Pairing a minibinder with a strand of histidinol-phosphatase

A β-strand poses a double chemical problem for a binder. Its backbone needs hydrogen-bond partners in the proper register, while its side chains point to alternate faces and need suitable neighbours on each. The site considered here, on histidinol-phosphatase from Mycobacteriales, was such a strand, with both hydrophobic and charged groups around it. All structures and binding effects described here were predicted by a model, and none is an experimental result.

The target sequence, possibly a single domain of the enzyme, was: MIALLEDGVPSVGVVSAPALQRRWWAAHGQGAFASVDGARPRRLSVSSVAELDSASLSFSSLSGWAQLGLRNRFIELTDAVWRARAYGDFLSYCLVAEGAVDIAAEPEVSVWDLAALDILVREAGGRLTSLDGAPGPHGGSAVATNALLHNEVLARLGGE

The starting minibinder, 81 residues long, was: RKLQLLVKDAEINIEIPLGKNSLEISMEEGENGQKELFLKVSKDGGSSYKEMRIDLSDLDEEERQKKIDEFLEEIEEILDQ

A model of the two together, with the target as the first chain:
Amino acid sequence: MIALLEDGVPSVGVVSAPALQRRWWAAHGQGAFASVDGARPRRLSVSSVAELDSASLSFSSLSGWAQLGLRNRFIELTDAVWRARAYGDFLSYCLVAEGAVDIAAEPEVSVWDLAALDILVREAGGRLTSLDGAPGPHGGSAVATNALLHNEVLARLGGE
Amino acid sequence: RKLQLLVKDAEINIEIPLGKNSLEISMEEGENGQKELFLKVSKDGGSSYKEMRIDLSDLDEEERQKKIDEFLEEIEEILDQ
């Protein structure tokens, strides 16, 4: 993953997954894009899913949620959505940007792992914040959504 | 304006427009785990440029980031904003 930040804000991001023959990238004001097998890039857009019980959630693991005391809240979120899968790591957020899933969340994640994904999701029309609702990649945690679901997801995952 | 470049485990060649300037990033991993980062900033459609090749092999993350930050400081003078 490669990210250019201007005054702490991601403005360019590139994610390369050669094993999947996929690349995602975005730049401020230029949109988000992906290519498969080196094919012509396609423009990305988040989904239009507006109801949580119709949403698809992607996550990485359960252990990090437990360490923050959020395991029960996270499990309740998985019960509230239409389906949950553990695609994991960067891929969850790339799928949000593609509109293939609607919610991605991780309880602990570094700026090195998140900066490129922040601009990618935003340029696809989504939102990315920490669990505290702070925008951008610096909050130590991440929730990424199609924007329509964001406030409800934060409310359900909010800490004590 | 402060610029930061975060690089983590990517094989990539890309050119990114930054207004009338451009930033070229190339990162490749060799057969022996050699990693080289190439950075090139071109101004005004290539009328002037600065470039750097950074051997990331044998450098820890802090040392790598230091070299990248040094390059970004040099190019900030080129990128009139």
């Amino acid at each position: 993953m490669i990210a250019l930040l201007e005054d702490g804000v991601p403005s360019v991001g590139v994610v390369s997954a050669p094993a999947l023959q996929r690349r995602w990238w975005a730049a401020h004001g230029q949109g988000a894009f992906a290519s498969v097998d080196g094919a012509r890039p396609r423009r990305l857009s988040v989904s239009s899913v507006a109801e949580l019980d119709s949403a698809s959630l992607s996550f990485s693991s359960l252990s990090g949620w437990a360490q923050l005391g959020l395991r029960n809240r996270f499990i309740e979120l998985t019960d509230a959505v239409w389906r949950a899968r553990a695609y994991g790591d960067f891929l969850s957020y790339c799928l949000v940007a593609e509109g293939a899933v609607d919610i991605a969340a991780e309880p602990e994640v570094s700026v090195w792992d998140l900066a490129a994904l922040d601009i990618l999701v935003r340029e696809a029309g989504g939102r990315l914040t920490s669990l505290d609702g702070a925008p951008g990649p610096h909050g130590g945690s991440a929730v990424a959504t199609n924007a329509l679901l964001h406030n409800e997801v934060l409310a359900r995952l909010g800490g004590e | 304006r402060k610029l930061q470049l975060l690089v983590k485990d990517a094989e990539i060649n890309i050119e990114i427009p930054l207004g009338k300037n451009s930033l070229e990033i190339s990162m490749e991993e060799g057969e022996n785990g050699q990693k080289e980062l190439f950075l090139k900033v071109s101004k005004d459609g290539g009328s002037s440029y600065k470039e750097m090749r950074i051997d990331l092999s044998d450098l820890d993350e802090e040392e790598r980031q230091k070299k990248i930050d040094e390059f970004l400081e040099e190019i900030e003078e080129i990128l009139d904003q």

At the start, the binder's first strand ran alongside the target's, with backbone hydrogen bonds joining binder Lys2, Gln4, Leu6 and Lys8 to target Asp7, Leu5, Ala3 and Met1, respectively. Each candidate was made from the best design so far, called the parent, and compared with it. Residues below belong to the binder unless assigned to the target.

The first candidate was Gln4Tyr/Glu11Tyr. Gln4 paired through its backbone with target Leu5, and Glu11, in a loop, only grazed target Ser16 and Arg23. The candidate ranked lower and was dropped. No reliable bound arrangement emerged, so the cause was uncertain, although a bulky ring at either position may have been hard to accommodate.

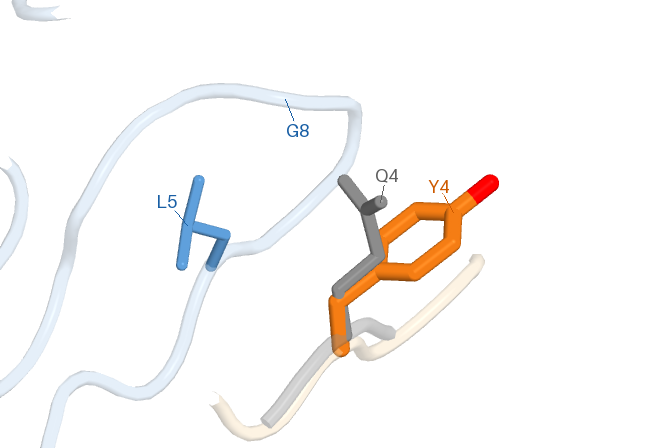
Gln4Tyr is shown near target Leu5 and Gly8, with the old side chain gray, the new one orange and target residues blue. Throughout, dashed lines are the polar contacts of just the one model drawn; the text follows the consensus of the predictions, so the two can differ.

Gln4Thr/Leu6Phe changed two residues on one face of the first strand. Gln4 made its backbone bond to target Leu5, while Leu6 paired with target Ala3 and rested against target Leu5, Val111 and Trp112. Computed binding went up, and this became the parent. The backbone bonds survived, and Phe6 kept the leucine's partners while also reaching target Ala115. The ring probably filled this hydrophobic patch more fully, and threonine favors strand geometry, but their contributions could not be separated.

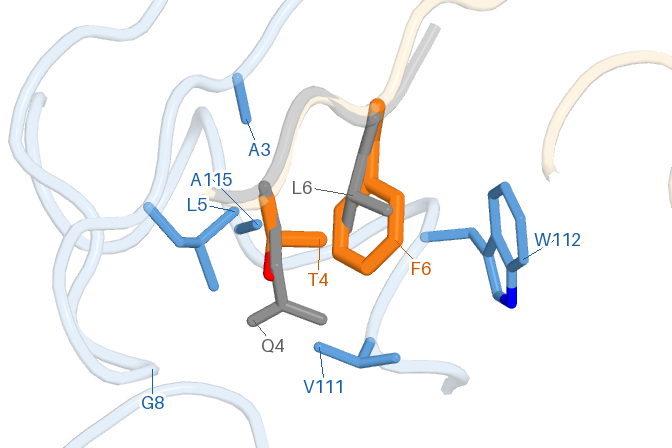
Leu6Phe and Gln4Thr are shown with target Ala3, Leu5, Gly8, Val111, Trp112 and Ala115.

Leu3Lys/Leu5Ala/Val7Trp altered the strand's opposite face, where Leu3 lay against target Glu6, Leu5 against target Leu4, and Val7 against target Ile2. The combination was predicted to be severely damaging and was discarded. The binder could no longer be placed with confidence. Adding charge, removing bulk and inserting a large ring along one aliphatic row plausibly disrupted its fit.

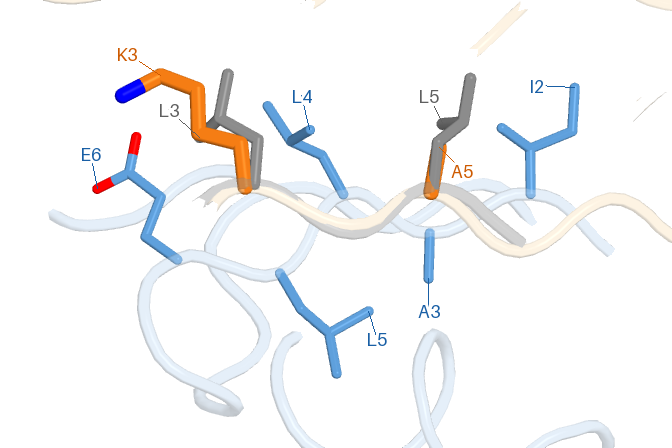
Leu3Lys and Leu5Ala appear beside target Ile2, Ala3, Leu4, Leu5 and Glu6.

Leu72Met was a single mutation in the binder's helix, at a residue with no persistent target contact. Its predicted effect was positive, and it was carried forward. Met72 just brushed target Leu4, while Ile14 gained packing against target Val14 and Leu5 lost its packing against target Leu4. So light a contact hardly explained the gain; the flexible methionine may have let neighbouring side chains settle differently.

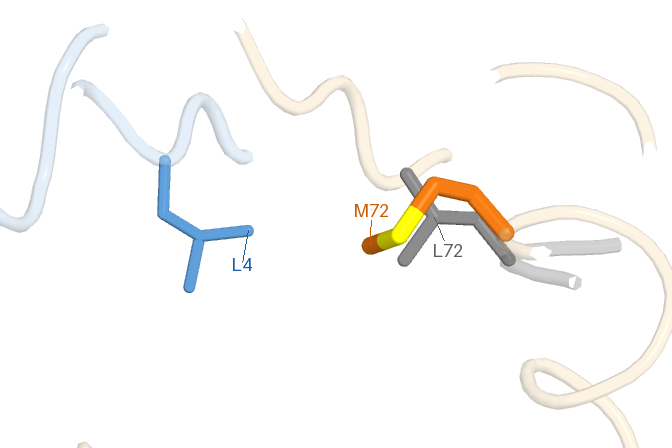
Leu72Met is shown with target Leu4.

Next came Ile14Val/Ser47Lys/Met52Val. Ile14, on the second strand, contacted target Ile2 and Val14, whereas Ser47 and Met52, on the fifth, had no lasting partners on the target. The mutations were predicted to be tolerated, without a gain, so the parent stayed. The shorter valine at position 14 still met target Val14 but no longer target Ile2, suggesting some latitude in side-chain size there.

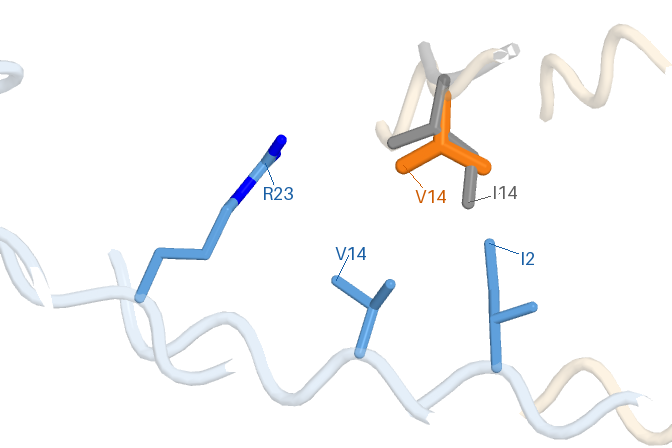
Ile14Val is shown among target Ile2, Val14 and Arg23.

Lys2Phe/Lys8Phe replaced the lysines at both ends of the paired segment. Lys2 hydrogen-bonded through its backbone to target Asp7, and Lys8 paired with target Met1 and formed a salt bridge with target Asp113. Computed binding went down sharply, and neither mutation was kept. The backbone bonds remained, Phe8 exchanged the salt bridge for contact with target Trp112, and Phe6 gained packing against target Ala3. These changes did not clearly explain so large a drop. Rigid rings may have fitted poorly, or losing both positive charges near target aspartates may have been costly.

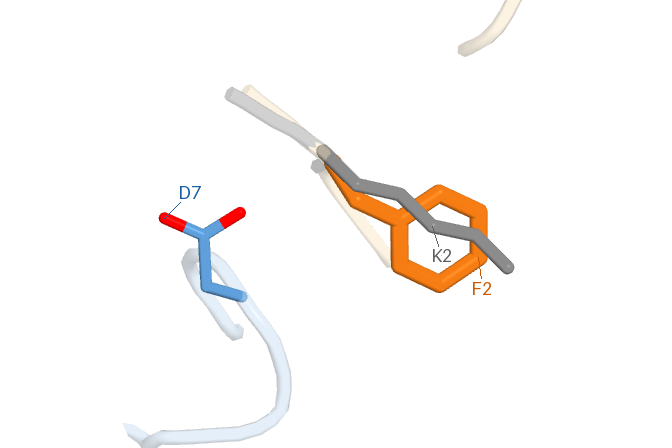
Lys2Phe is shown next to target Asp7.

In Phe6Tyr/Lys8Met, the residues replaced were the ring lying on target Leu5, Val111, Trp112 and Ala115 and the lysine bridging to target Asp113. This candidate ranked about level with the parent, which was retained. Tyr6 covered the same patch, and Met8 lost the salt bridge but leaned on target Met1 and Trp112. The bridge therefore seemed dispensable in this combination, perhaps because flexible nonpolar packing compensated.

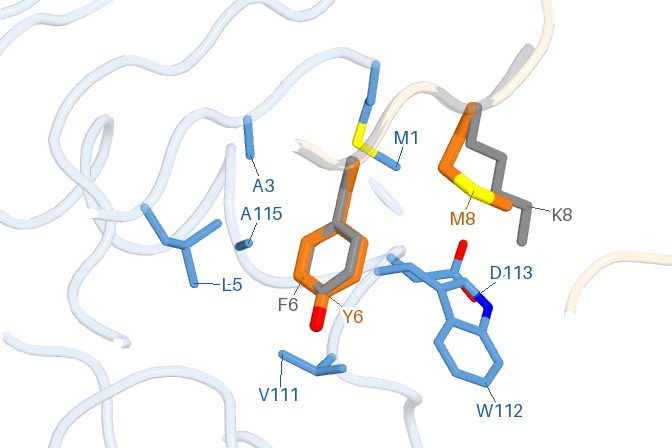
Phe6Tyr and Lys8Met appear with target Met1, Ala3, Leu5, Val111, Trp112, Asp113 and Ala115.

Ala10Ile/Glu61Trp enlarged two peripheral residues: Ala10, in a loop, skimmed target Met1, and Glu61, in the helix, skimmed target Trp112. Computed binding was essentially unchanged, and the mutations were not adopted. Ile10 contacted target Met1, Ile2 and Ser16, Trp61 met target Trp112, and Phe6 added packing against target Ala3, but Ile14 lost target Val14. Extra contact at the rim apparently brought no net benefit.

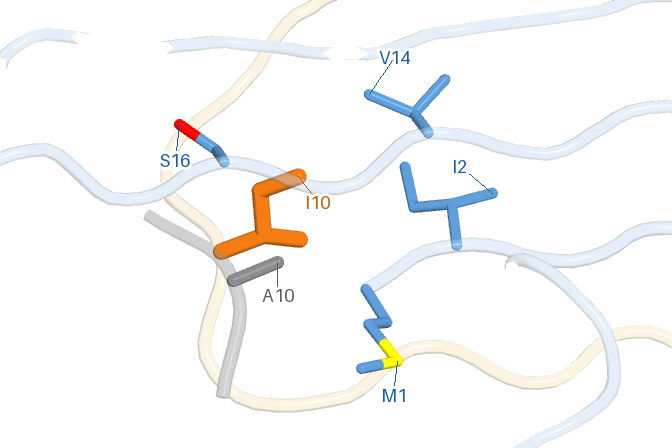
Ala10Ile is shown with target Met1, Ile2, Val14 and Ser16.

The following candidate was Lys2Arg/Ile12His/Arg64Gln. Lys2 made backbone bonds to target Asp7, the loop residue Ile12 lay against target Ile2 and Arg23, and Arg64, in the helix, had no stable target contact. The set was predicted to be advantageous and became the parent. Arg2 preserved the bonds, His12 only grazed target Arg23, and Ile16 gained contact with target Leu4. The mutated residues' own contacts did not explain the improvement, though the loop and second strand may have shifted favorably.

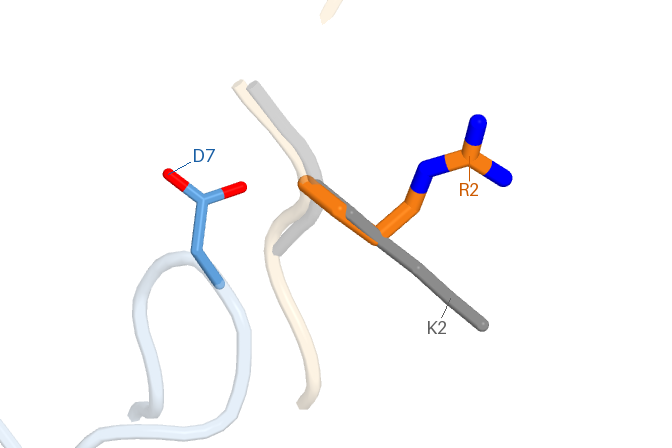
Lys2Arg is shown next to target Asp7.

Leu5Lys/Phe6Lys changed the middle of the first strand. Leu5 by then touched target Ile2 and Ala3 only lightly, while Phe6 paired with target Ala3 and covered target Leu5, Val111, Trp112 and Ala115. The predicted effect was strongly negative, and the parent stood. No dependable complex was obtained. A likely reason was the cost of burying charged amines against nonpolar surface, although neither lysine was tested alone.

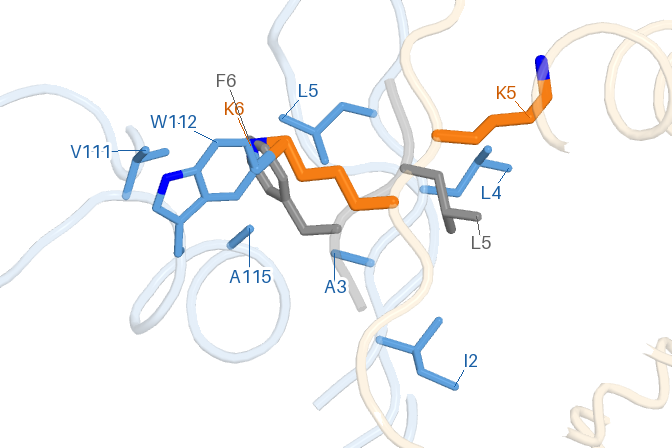
Phe6Lys and Leu5Lys appear with target Ile2, Ala3, Leu4, Leu5, Val111, Trp112 and Ala115.

Arg1Ser replaced the terminal arginine, which formed a salt bridge with target Glu6. It was predicted to be tolerated but did not displace the parent. Ser1 hydrogen-bonded to target Asp7 instead. One polar contact may have substituted for the other, or neither mattered much at a chain end, where water usually competes well.

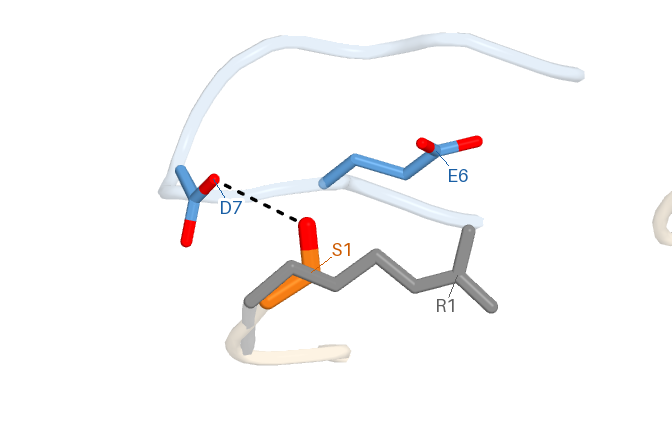
Arg1Ser is shown with target Glu6 and Asp7.

Arg1Ala/Leu3Phe/Asp9Glu involved two partners of target Glu6, the salt-bridging Arg1 and the adjoining Leu3, along with Asp9, a loop residue in faint contact with target Met1. Computed binding went down, and the candidate was set aside. Ala1 scarcely reached target Asp7, Phe3 contacted target Leu4 and Glu6, Glu9 remained marginal, and Ile16 lost target Leu4. The ring may have displaced Ile16, and alanine, unlike serine, offered no polar side chain in place of the bridge.

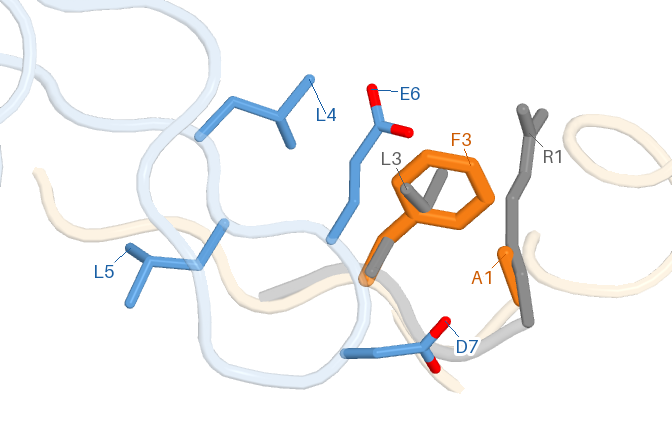
Leu3Phe and Arg1Ala appear beside target Leu4, Leu5, Glu6 and Asp7.

Val7Ala/Glu11Arg followed. Val7 sat against target Ile2. In this parent, Glu11 also touched target Ile2, hydrogen-bonded to target Ser16 and the backbone of target Met1, and formed a salt bridge with target Arg23. The pair was predicted to be damaging and was not kept. Ala7 barely reached target Met1 and Ile2, and Arg11 held no steady contact. Charge reversal beside target Arg23 and thinner cover over target Ile2 could each have contributed.

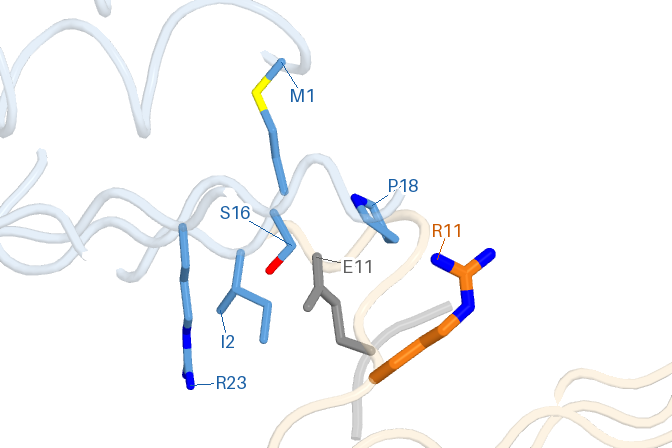
Glu11Arg is shown with target Met1, Ile2, Ser16, Pro18 and Arg23.

Glu11Asp/Leu18Met shortened that same glutamate and replaced Leu18, a second-strand residue that brushed target Leu4. The ranking hardly moved, so the parent remained. Asp11 kept only the salt bridge to target Arg23, Asp9 picked up a hydrogen bond to the backbone of target Met1, and Met18 had no regular partner. Keeping the negative charge, with help from Asp9, may have been sufficient.

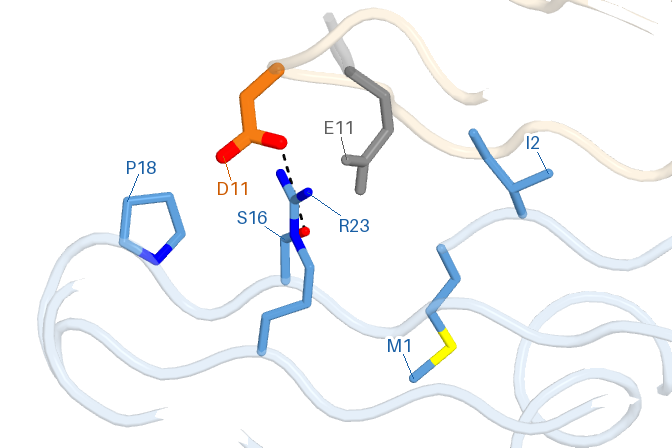
Glu11Asp is shown with target Met1, Ile2, Ser16, Pro18 and Arg23.

In Asp9Gly/Ile25Val, the loop residue Asp9 had been lightly touching target Met1, and Ile25, on the third strand, had rested on target Ile2. This candidate ranked higher and became the parent. Gly9 made no consistent contact, and Val25 still met target Ile2. With no new interaction to account for the gain, one possibility was that glycine eased the turn after the first strand; another was that valine fitted more comfortably.

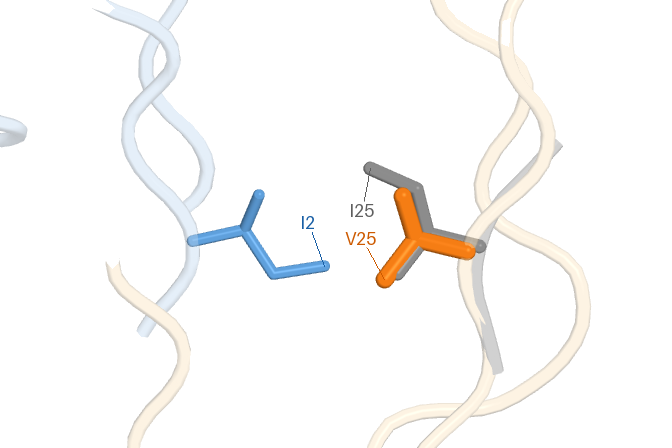
Ile25Val is shown with target Ile2.

Leu3Val/Phe6Tyr/Gln65Gly combined strand and helix mutations. Leu3 lay against target Glu6, Phe6 covered target Ala3, Leu5, Val111, Trp112 and Ala115, and Gln65 grazed target Trp112. The candidate ranked far lower and was rejected. Val3 contacted target Leu4 instead of target Glu6, and Leu5 gained packing against target Leu4 as Ile16 lost it. Tyr6 kept its backbone bond and all its packing except that with target Ala3. Since tyrosine had been tolerated earlier alongside Lys8Met, the likelier causes were rearrangement around position 3 or a helix weakened by glycine.

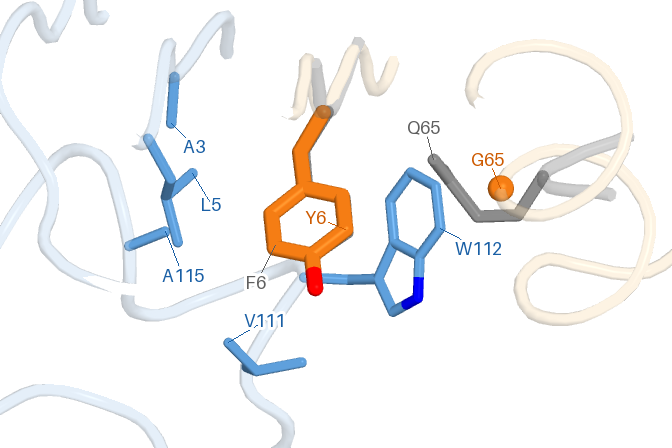
Phe6Tyr and Gln65Gly appear with target Ala3, Leu5, Val111, Trp112 and Ala115.

The best design overall carried Lys2Arg/Gln4Thr/Leu6Phe/Asp9Gly/Ile12His/Ile25Val/Arg64Gln/Leu72Met. It ranked far higher than the start, and its interface was predicted with confidence.

Its sequence was: RRLTLFVKGAEHNIEIPLGKNSLEVSMEEGENGQKELFLKVSKDGGSSYKEMRIDLSDLDEEEQQKKIDEFMEEIEEILDQ

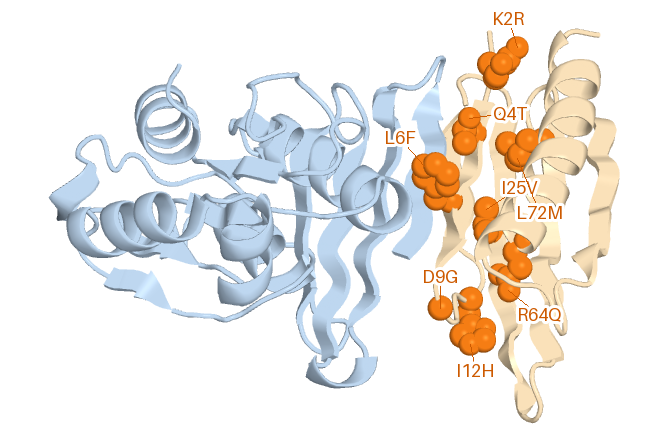
The whole final complex is shown with the target pale blue, the binder pale orange and side chains that differ from the start as orange spheres.

The predictions favored a binder whose backbone at positions 2, 4, 6 and 8 paired with target Asp7, Leu5, Ala3 and Met1. Along that segment, they preferred threonine at 4 together with an aromatic ring at 6, covering target Leu5, Val111, Trp112 and Ala115. Moderate aliphatic side chains served the other face: Leu3 against target Glu6, Val7 and Val25 against target Ile2, Ile14 against target Ile2 and Val14, and Ile16 against target Leu4 and Val12. Methionine at 72, near target Leu4, was the only mutation predicted to help in isolation. An acidic residue suited position 11, near target Ser16 and Arg23, and a basic one suited position 2, whereas the salt bridges from positions 1 and 8 appeared replaceable.

The models disfavored lysines in the middle of the strand, phenylalanines at both ends of the paired segment, tyrosines at 4 and 11 together, and arginine at 11 combined with alanine at 7. Every candidate that replaced Leu3 or Val7 also ranked lower. All of these losses came from combined mutations, so they argued against the combinations more firmly than against any one residue.